A Minibinder for a DUF2750 Domain

A proline sits on a loop of our target, offering its ring as a small nonpolar knob for a binder to close around. Nearby lie a leucine, a tyrosine and several glutamates. The target is a DUF2750 domain-containing protein from Gammaproteobacteria. Nobody measured binding here; every structure and effect comes from a computational prediction.

Here is the target: MTVELIGDRKFIHTIRDQDGVWVLLAGKEVYALPAECGRALPVWASSDEAEGFARKLNHQNNWSPVFVPLSNFLGTAWLGSPASQITDVLASPKYGHEALTYSAEELHAKLKT

And here is the starting binder, 64 residues long: MKKKKRKFYDPGAIEFLDQLKGEKKKIAEELFKAFLKKYRDEDEEGKRKKLFYFFQYLYFLFLN

Here is the predicted structure of the unmutated complex.
């Protein structure tokens, strides 16, 4: 029984239950952050969390929560191909706080089962 | 028997990059990527100390 893993399991469980994740888009642009070998993609378990993060960002872009169904998220546009250049995923980050990070490979494997 | 160390993304990076736009943001992002590559084998505490000085320098260079 591992107390520190409960938050990790809750995030994964919620994504599976709702069959997808929320991301931030502005037009065709996806909100993403630099990572060592690609991009780190923030995703949220709810639109309210994503909207709360977006409100804290600089208002030069109109970032809006958009739902990505799990099948698409695991597909080639997102985690299913290196072509997306997503190498890391931030799990429900809060602005101004450390954000739990998965490698894209790790998260893909966890969500596929 | 899970001893996997959790990995976290630095909030200062998010906040600093959010203050930049255009070419300055692109340059800052590339410098941050180079930092991550240079210090990939550091433990998280060592990285935090180096990140503090790294962003202090970038703040001076880009926002002063």
């Amino acid at each position: 029984m591992t107390v520190e893993l409960i938050g990790d399991r809750k995030f994964i469980h919620t994504i599976r239950d709702q069959d997808g994740v929320w991301v931030l888009l502005a037009g065709k642009e996806v909100y993403a952050l630099p990572a060592e070998c690609g991009r780190a993609l923030p995703v949220w378990a709810s639109s309210d969390e994503a909207e709360g993060f977006a409100r804290k960002l600089n208002h030069q872009n109109n970032w809006s929560p958009v739902f990505v169904p799990l099948s698409n998220f695991l597909g080639t546009a997102w985690l299913g191909s290196p072509a997306s250049q997503i190498t890391d995923v931030l799990a429900s980050p809060k602005y101004g706080h450390e954000a739990l990070t998965y490698s894209a490979e790790e998260l893909h494997a966890k969500l596929k089962t | 028997m899970k001893k996997k160390k959790r990995k976290f993304y630095d909030p200062g990076a998010i906040e600093f990059l959010d203050q930049l736009k255009g070419e300055k943001k692109k340059i800052a992002e590339e410098l941050f990527k180079a930092f991550l590559k240079k210090y990939r084998d550091e433990d998280e505490e060592g990285k935090r100390k180096k990140l503090f000085y790294f962003f202090q320098y970038l703040y001076f260079l880009f926002l002063n």

The binder's opening loop runs along a target strand, pairing backbones with A99 and T101, while binder Y9 nestles against target L33, A40 and L90. The binder's first helix lies across target Y95, and its second covers that proline, P34. Each trial makes one or more swaps in the working design, the best binder so far.

Trial 1 is I14F/K21F. Binder I14, in the first helix, touches target L33 and Y95, and K21, in the following loop, rests on target Q60. Predicted binding is essentially unchanged, so we keep the starting design. F14 also reaches target F53 and F21 stays on Q60, but binder D18 loses its hydrogen bond to target Y95. Gains and losses may cancel.

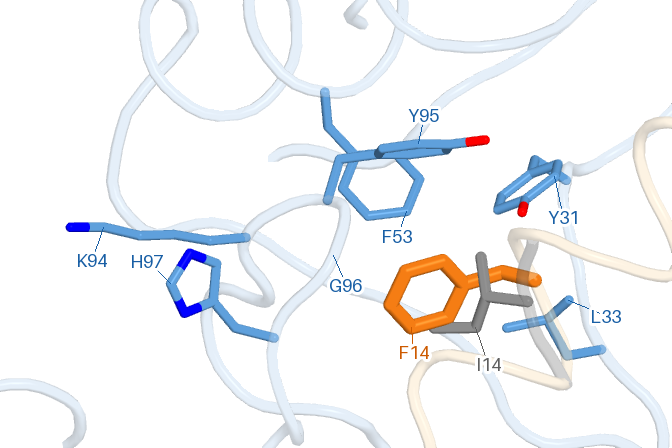
I14F beside target L33, F53 and Y95, with the old side chain gray, the new one orange and target residues blue. Dashes in these pictures mark polar contacts in a single prediction; the text goes by what most predictions agree on, which may be fewer bonds.

Trial 2 is F8K/R48K. F8, in the opening loop, lies against target E98, A99 and L100, while R48, in the third helix, forms a salt bridge with E98. The pair is predicted to boost binding, and both swaps enter the working design. K8 bridges to target E4 and E98 while still touching L100, K48 preserves the old bridge, and binder R6 gains contacts with target T101 and Y102. Lysine plausibly suits this acidic patch better than phenylalanine, though we cannot credit either swap alone.

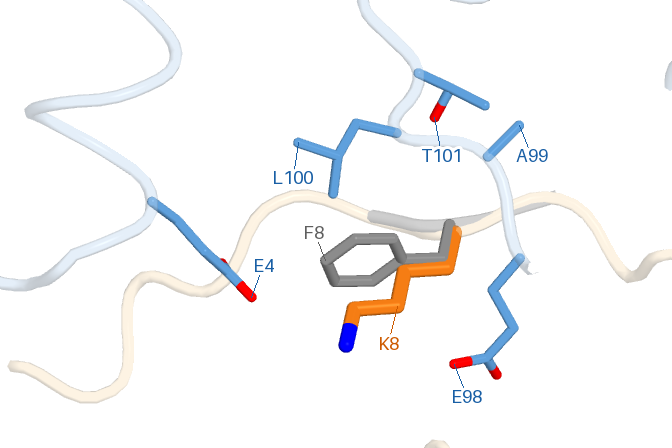
F8K among target E4, E98 and L100.

In trial 3 we have K33E/E44D. K33, in the second helix, leans on target P34 and A35; E44, in the third, has no lasting target contact. These swaps are predicted to diminish binding and are dropped. E33 only grazes the target loop. An acid may be unwelcome so near target E36, although aspartate at 44 could also weaken the binder's helix.

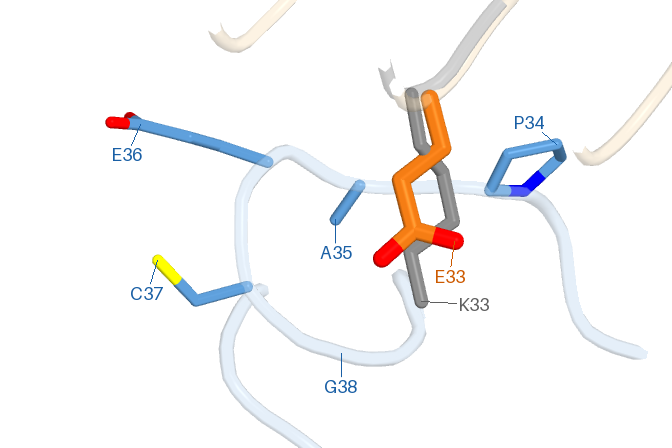
K33E beside the target loop from P34 to G38.

Trial 4 brings P11K/F32Y. P11, early in the first helix, fits against target G96, H97 and E98, and F32, in the second, touches target P34. Predicted binding is sharply diminished, and we keep neither. The variant cannot be placed reliably on the target, so there are no new contacts to read, and this trial alone cannot divide the blame.

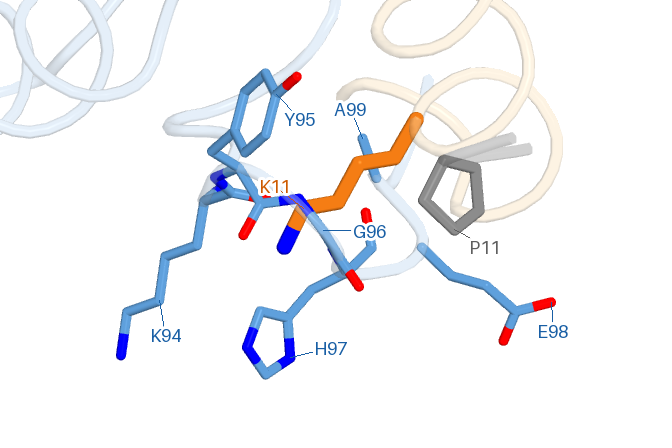
P11K near target G96, H97 and E98, with the variant laid onto the earlier design's pose.

Trial 5 is a single swap, L17F, where a leucine of the first helix meets target P34. It is predicted to boost binding, and F17 joins the working design. The new ring also lies on P34, and binder K33 gains a hydrogen bond to the backbone of target G38. Aromatic faces pair well with proline rings, which is a likely reason for the gain.

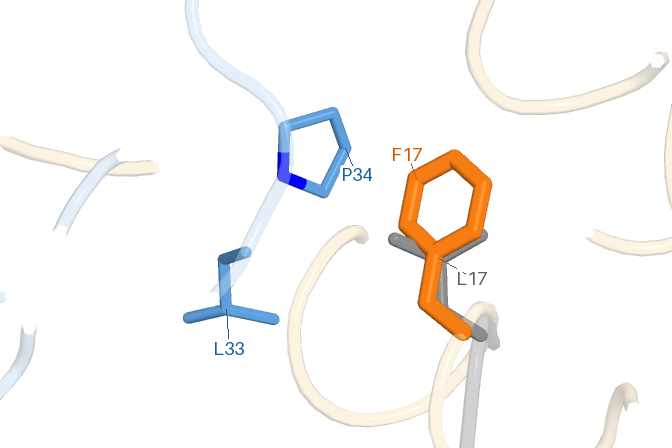
L17F next to target L33 and P34.

Trial 6 takes P11K by itself, replacing the ring that sits against target G96, H97 and E98. The swap is predicted to diminish binding greatly and is discarded. Again no dependable pose emerges, so this swap needs no help from F32Y to do that damage. Proline probably supplies a compact fit and a rigid backbone that a long, flexible lysine cannot.

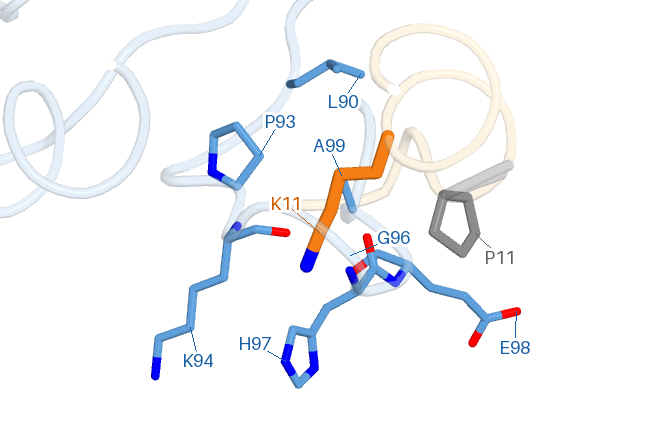
P11K superimposed on the earlier design's pose, beside target G96, H97 and E98.

Trial 7 is K5R, at an opening-loop lysine that just brushes target E4. The prediction stays about level, and the working design stands. The arginine finds no steady partner, suggesting that this position is too peripheral for the choice of positive side chain to matter.

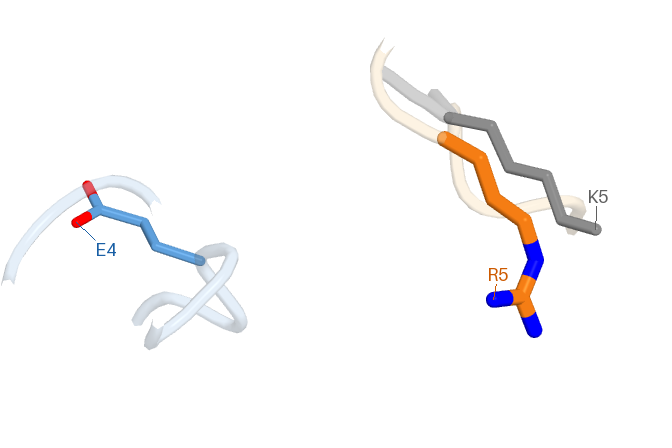
K5R shown with target E4.

For trial 8, consider K33Y. Binder K33 now touches target P34 and A35 and hydrogen-bonds to the G38 backbone. Tyrosine is predicted to diminish binding severely, so lysine stays. Y33 still meets P34 and A35, but the hydrogen bond is gone. Losing that bond, along with a positive charge near an acidic loop, may cost more than an aromatic ring can repay.

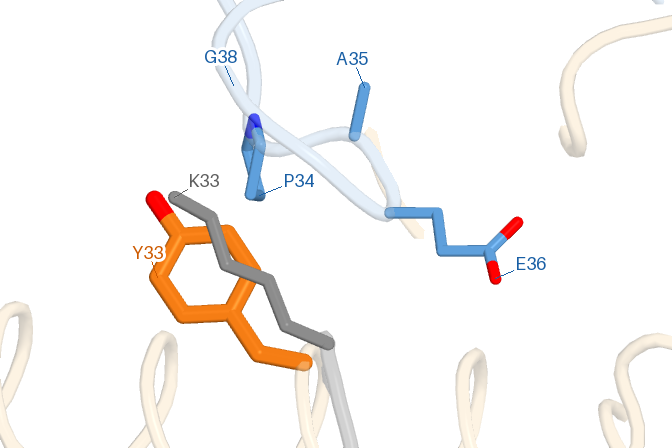
K33Y against target P34, A35, E36 and G38.

Trial 9 combines K5R/P11K, changing the lysine that skims target E4 and the proline that meets target G96 through E98. Modelled binding is again steeply diminished, and the pair is set aside. There is no trustworthy pose to inspect, but the two single-swap trials point to the loss of proline.

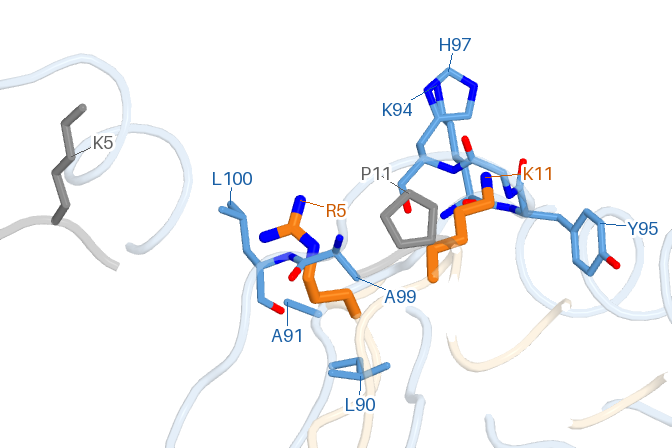
K5R/P11K laid onto the earlier design's pose, with target Y95, G96, H97 and A99.

Trial 10 is K3F/D18M. K3, near the binder's tip, has no regular target partner. D18, in the first helix, touches target L57 and N58 and hydrogen-bonds to Y95 and the N58 backbone. Together the swaps are predicted to diminish binding by a wide margin, and neither is kept. F3 remains unengaged. M18 spreads over target F53, K56, L57 and Y95, and its backbone bonds to Q60, but both original hydrogen bonds vanish and binder I14 loses its hold on target L33 and Y95. Methionine may be unseating its neighbor while removing a polar anchor.

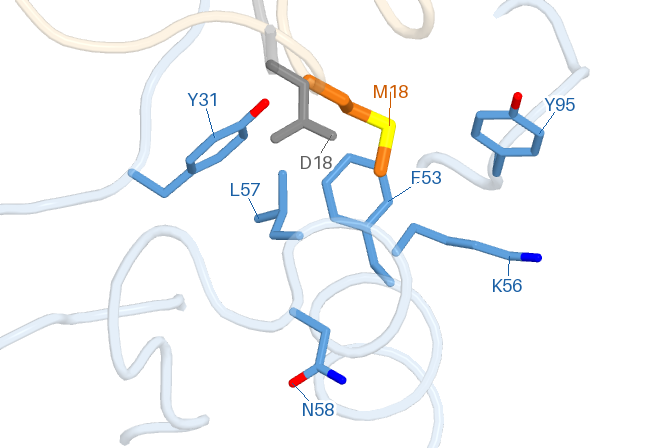
D18M amid target F53, K56, L57, N58 and Y95.

In trial 11 the swaps are K8R/F17L. Binder K8 rests on target L100 and pairs with E98, and binder F17 covers target P34. The combination is predicted to diminish binding and is not carried forward. R8 forms a salt bridge with target E4 rather than E98, and L17 still touches P34. Undoing the swap from trial 5 could account for the decline, so we cannot judge arginine separately.

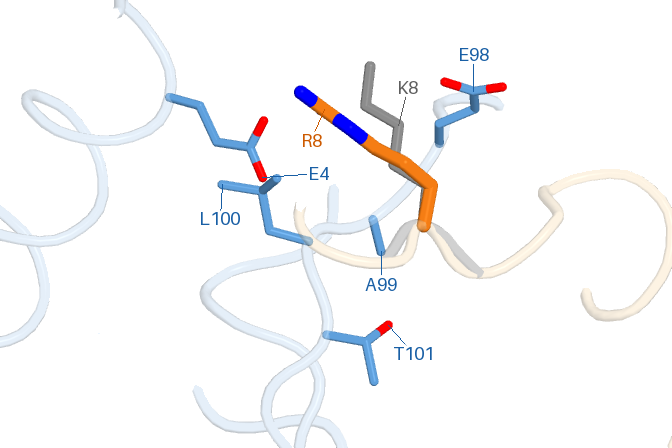
K8R near target E4, E98 and L100.

Trial 12 is E29I/R40D. E29, in the second helix, contacts target P34, and R40, in the loop beyond, makes a salt bridge with target E36. Here predicted binding diminishes, leaving the working design as it is. I29 still reaches P34, though binder K33 slips off it, and D40 puts a negative charge close to E36. Turning attraction into repulsion is the likeliest cause, but the swaps are not separated.

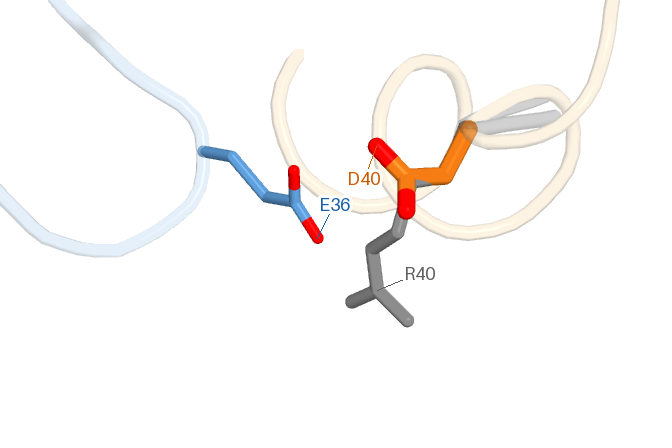
R40D beside target E36.

Trial 13 makes two swaps in the first helix, E15D/F17R. E15 lies against target Y95, and F17 against target P34. They are predicted to diminish binding drastically, and both are dropped. The binder's placement becomes too uncertain to interpret. Arginine may be a poor cover for the proline, and aspartate is shorter and less suited to a helix than glutamate, but these are conjectures.

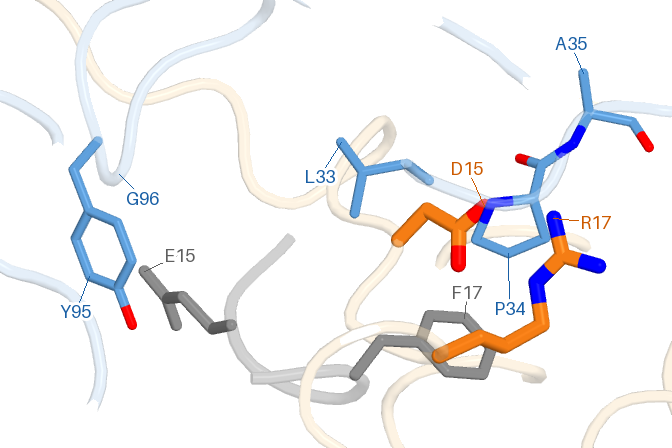
E15D/F17R overlaid on the earlier design's pose, near target P34 and Y95.

Trial 14 is Q56K, at a glutamine in the binder's third helix with no persistent target contact. Binding is predicted to hold roughly steady, and we retain glutamine. Lysine does not engage the target either, which probably explains the indifference.

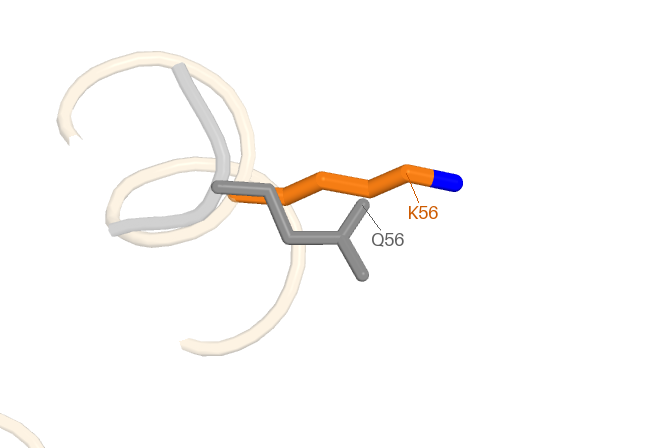
Q56K on the binder, with no target residue close enough to draw.

Trial 15 pairs D18V/E45D. Binder D18 has its hydrogen bonds to target N58 and Y95, while E45, in the third helix, has no stable target partner. The prediction is diminished binding, so neither swap survives. V18 touches only target L57, and D45 stays out of contact. Like methionine, valine cannot supply aspartate's hydrogen bonds, which suggests they matter, although both trials include a second swap.

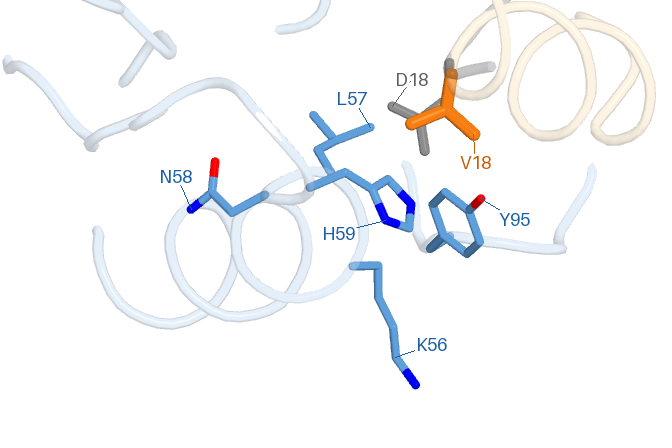
D18V next to target L57, N58 and Y95.

Trial 16 is I14V/F17L. In the working design, I14 touches target L33, F53 and Y95, and F17 sits on target P34. This pair is predicted to diminish binding and is left behind. V14 no longer reaches F53, L17 stays on P34, and binder Y9 loses contact with target A40. Smaller side chains probably fill the surface less well, though the return to leucine might explain the result by itself.

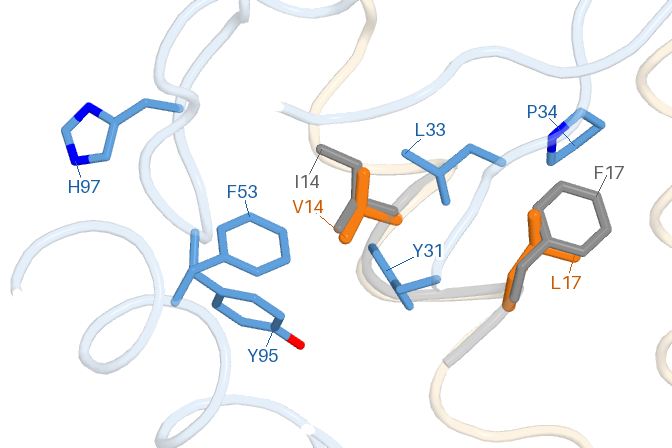
I14V/F17L with target L33, P34, F53 and Y95.

The best design, then, carries F8K/L17F/R48K, which together are predicted to boost binding greatly over the start, with a confidently modelled interface.

Its sequence is: MKKKKRKKYDPGAIEFFDQLKGEKKKIAEELFKAFLKKYRDEDEEGKKKKLFYFFQYLYFLFLN

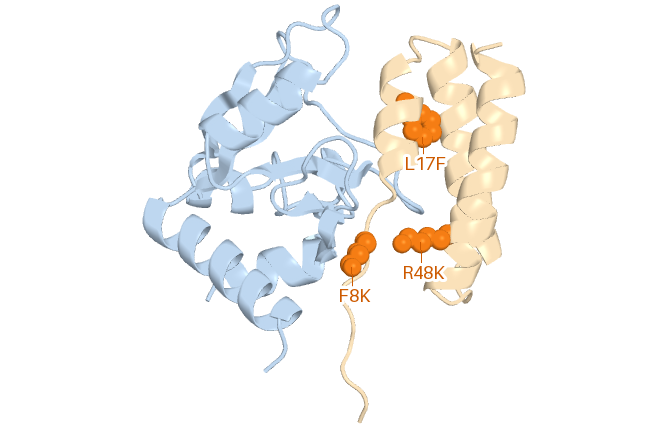
The whole final complex, with the target pale blue, the binder pale orange and side chains that differ from the start as orange spheres.

So what does this target want? The predictions favor a nonpolar center, with an aromatic ring at binder position 17 on target P34, proline at 11 against target G96 through E98, and a substantial hydrophobic side chain at 14. Binder Y9 and the backbone pairing beside it look central too, although no swap tests them. Around that center, the predictions favor aspartate at binder 18 for hydrogen bonds to target N58 and Y95, lysine at 33 for the target G38 backbone, and positive side chains at 8, 40 and 48 facing target E98 and E36.

Binder positions 5 and 56 appear tolerant of the swaps tried. The changes to avoid, on these predictions, are lysine in place of the binder's P11, acids near target E36, and nonpolar or aromatic replacements that give up the hydrogen bonds at binder positions 18 and 33.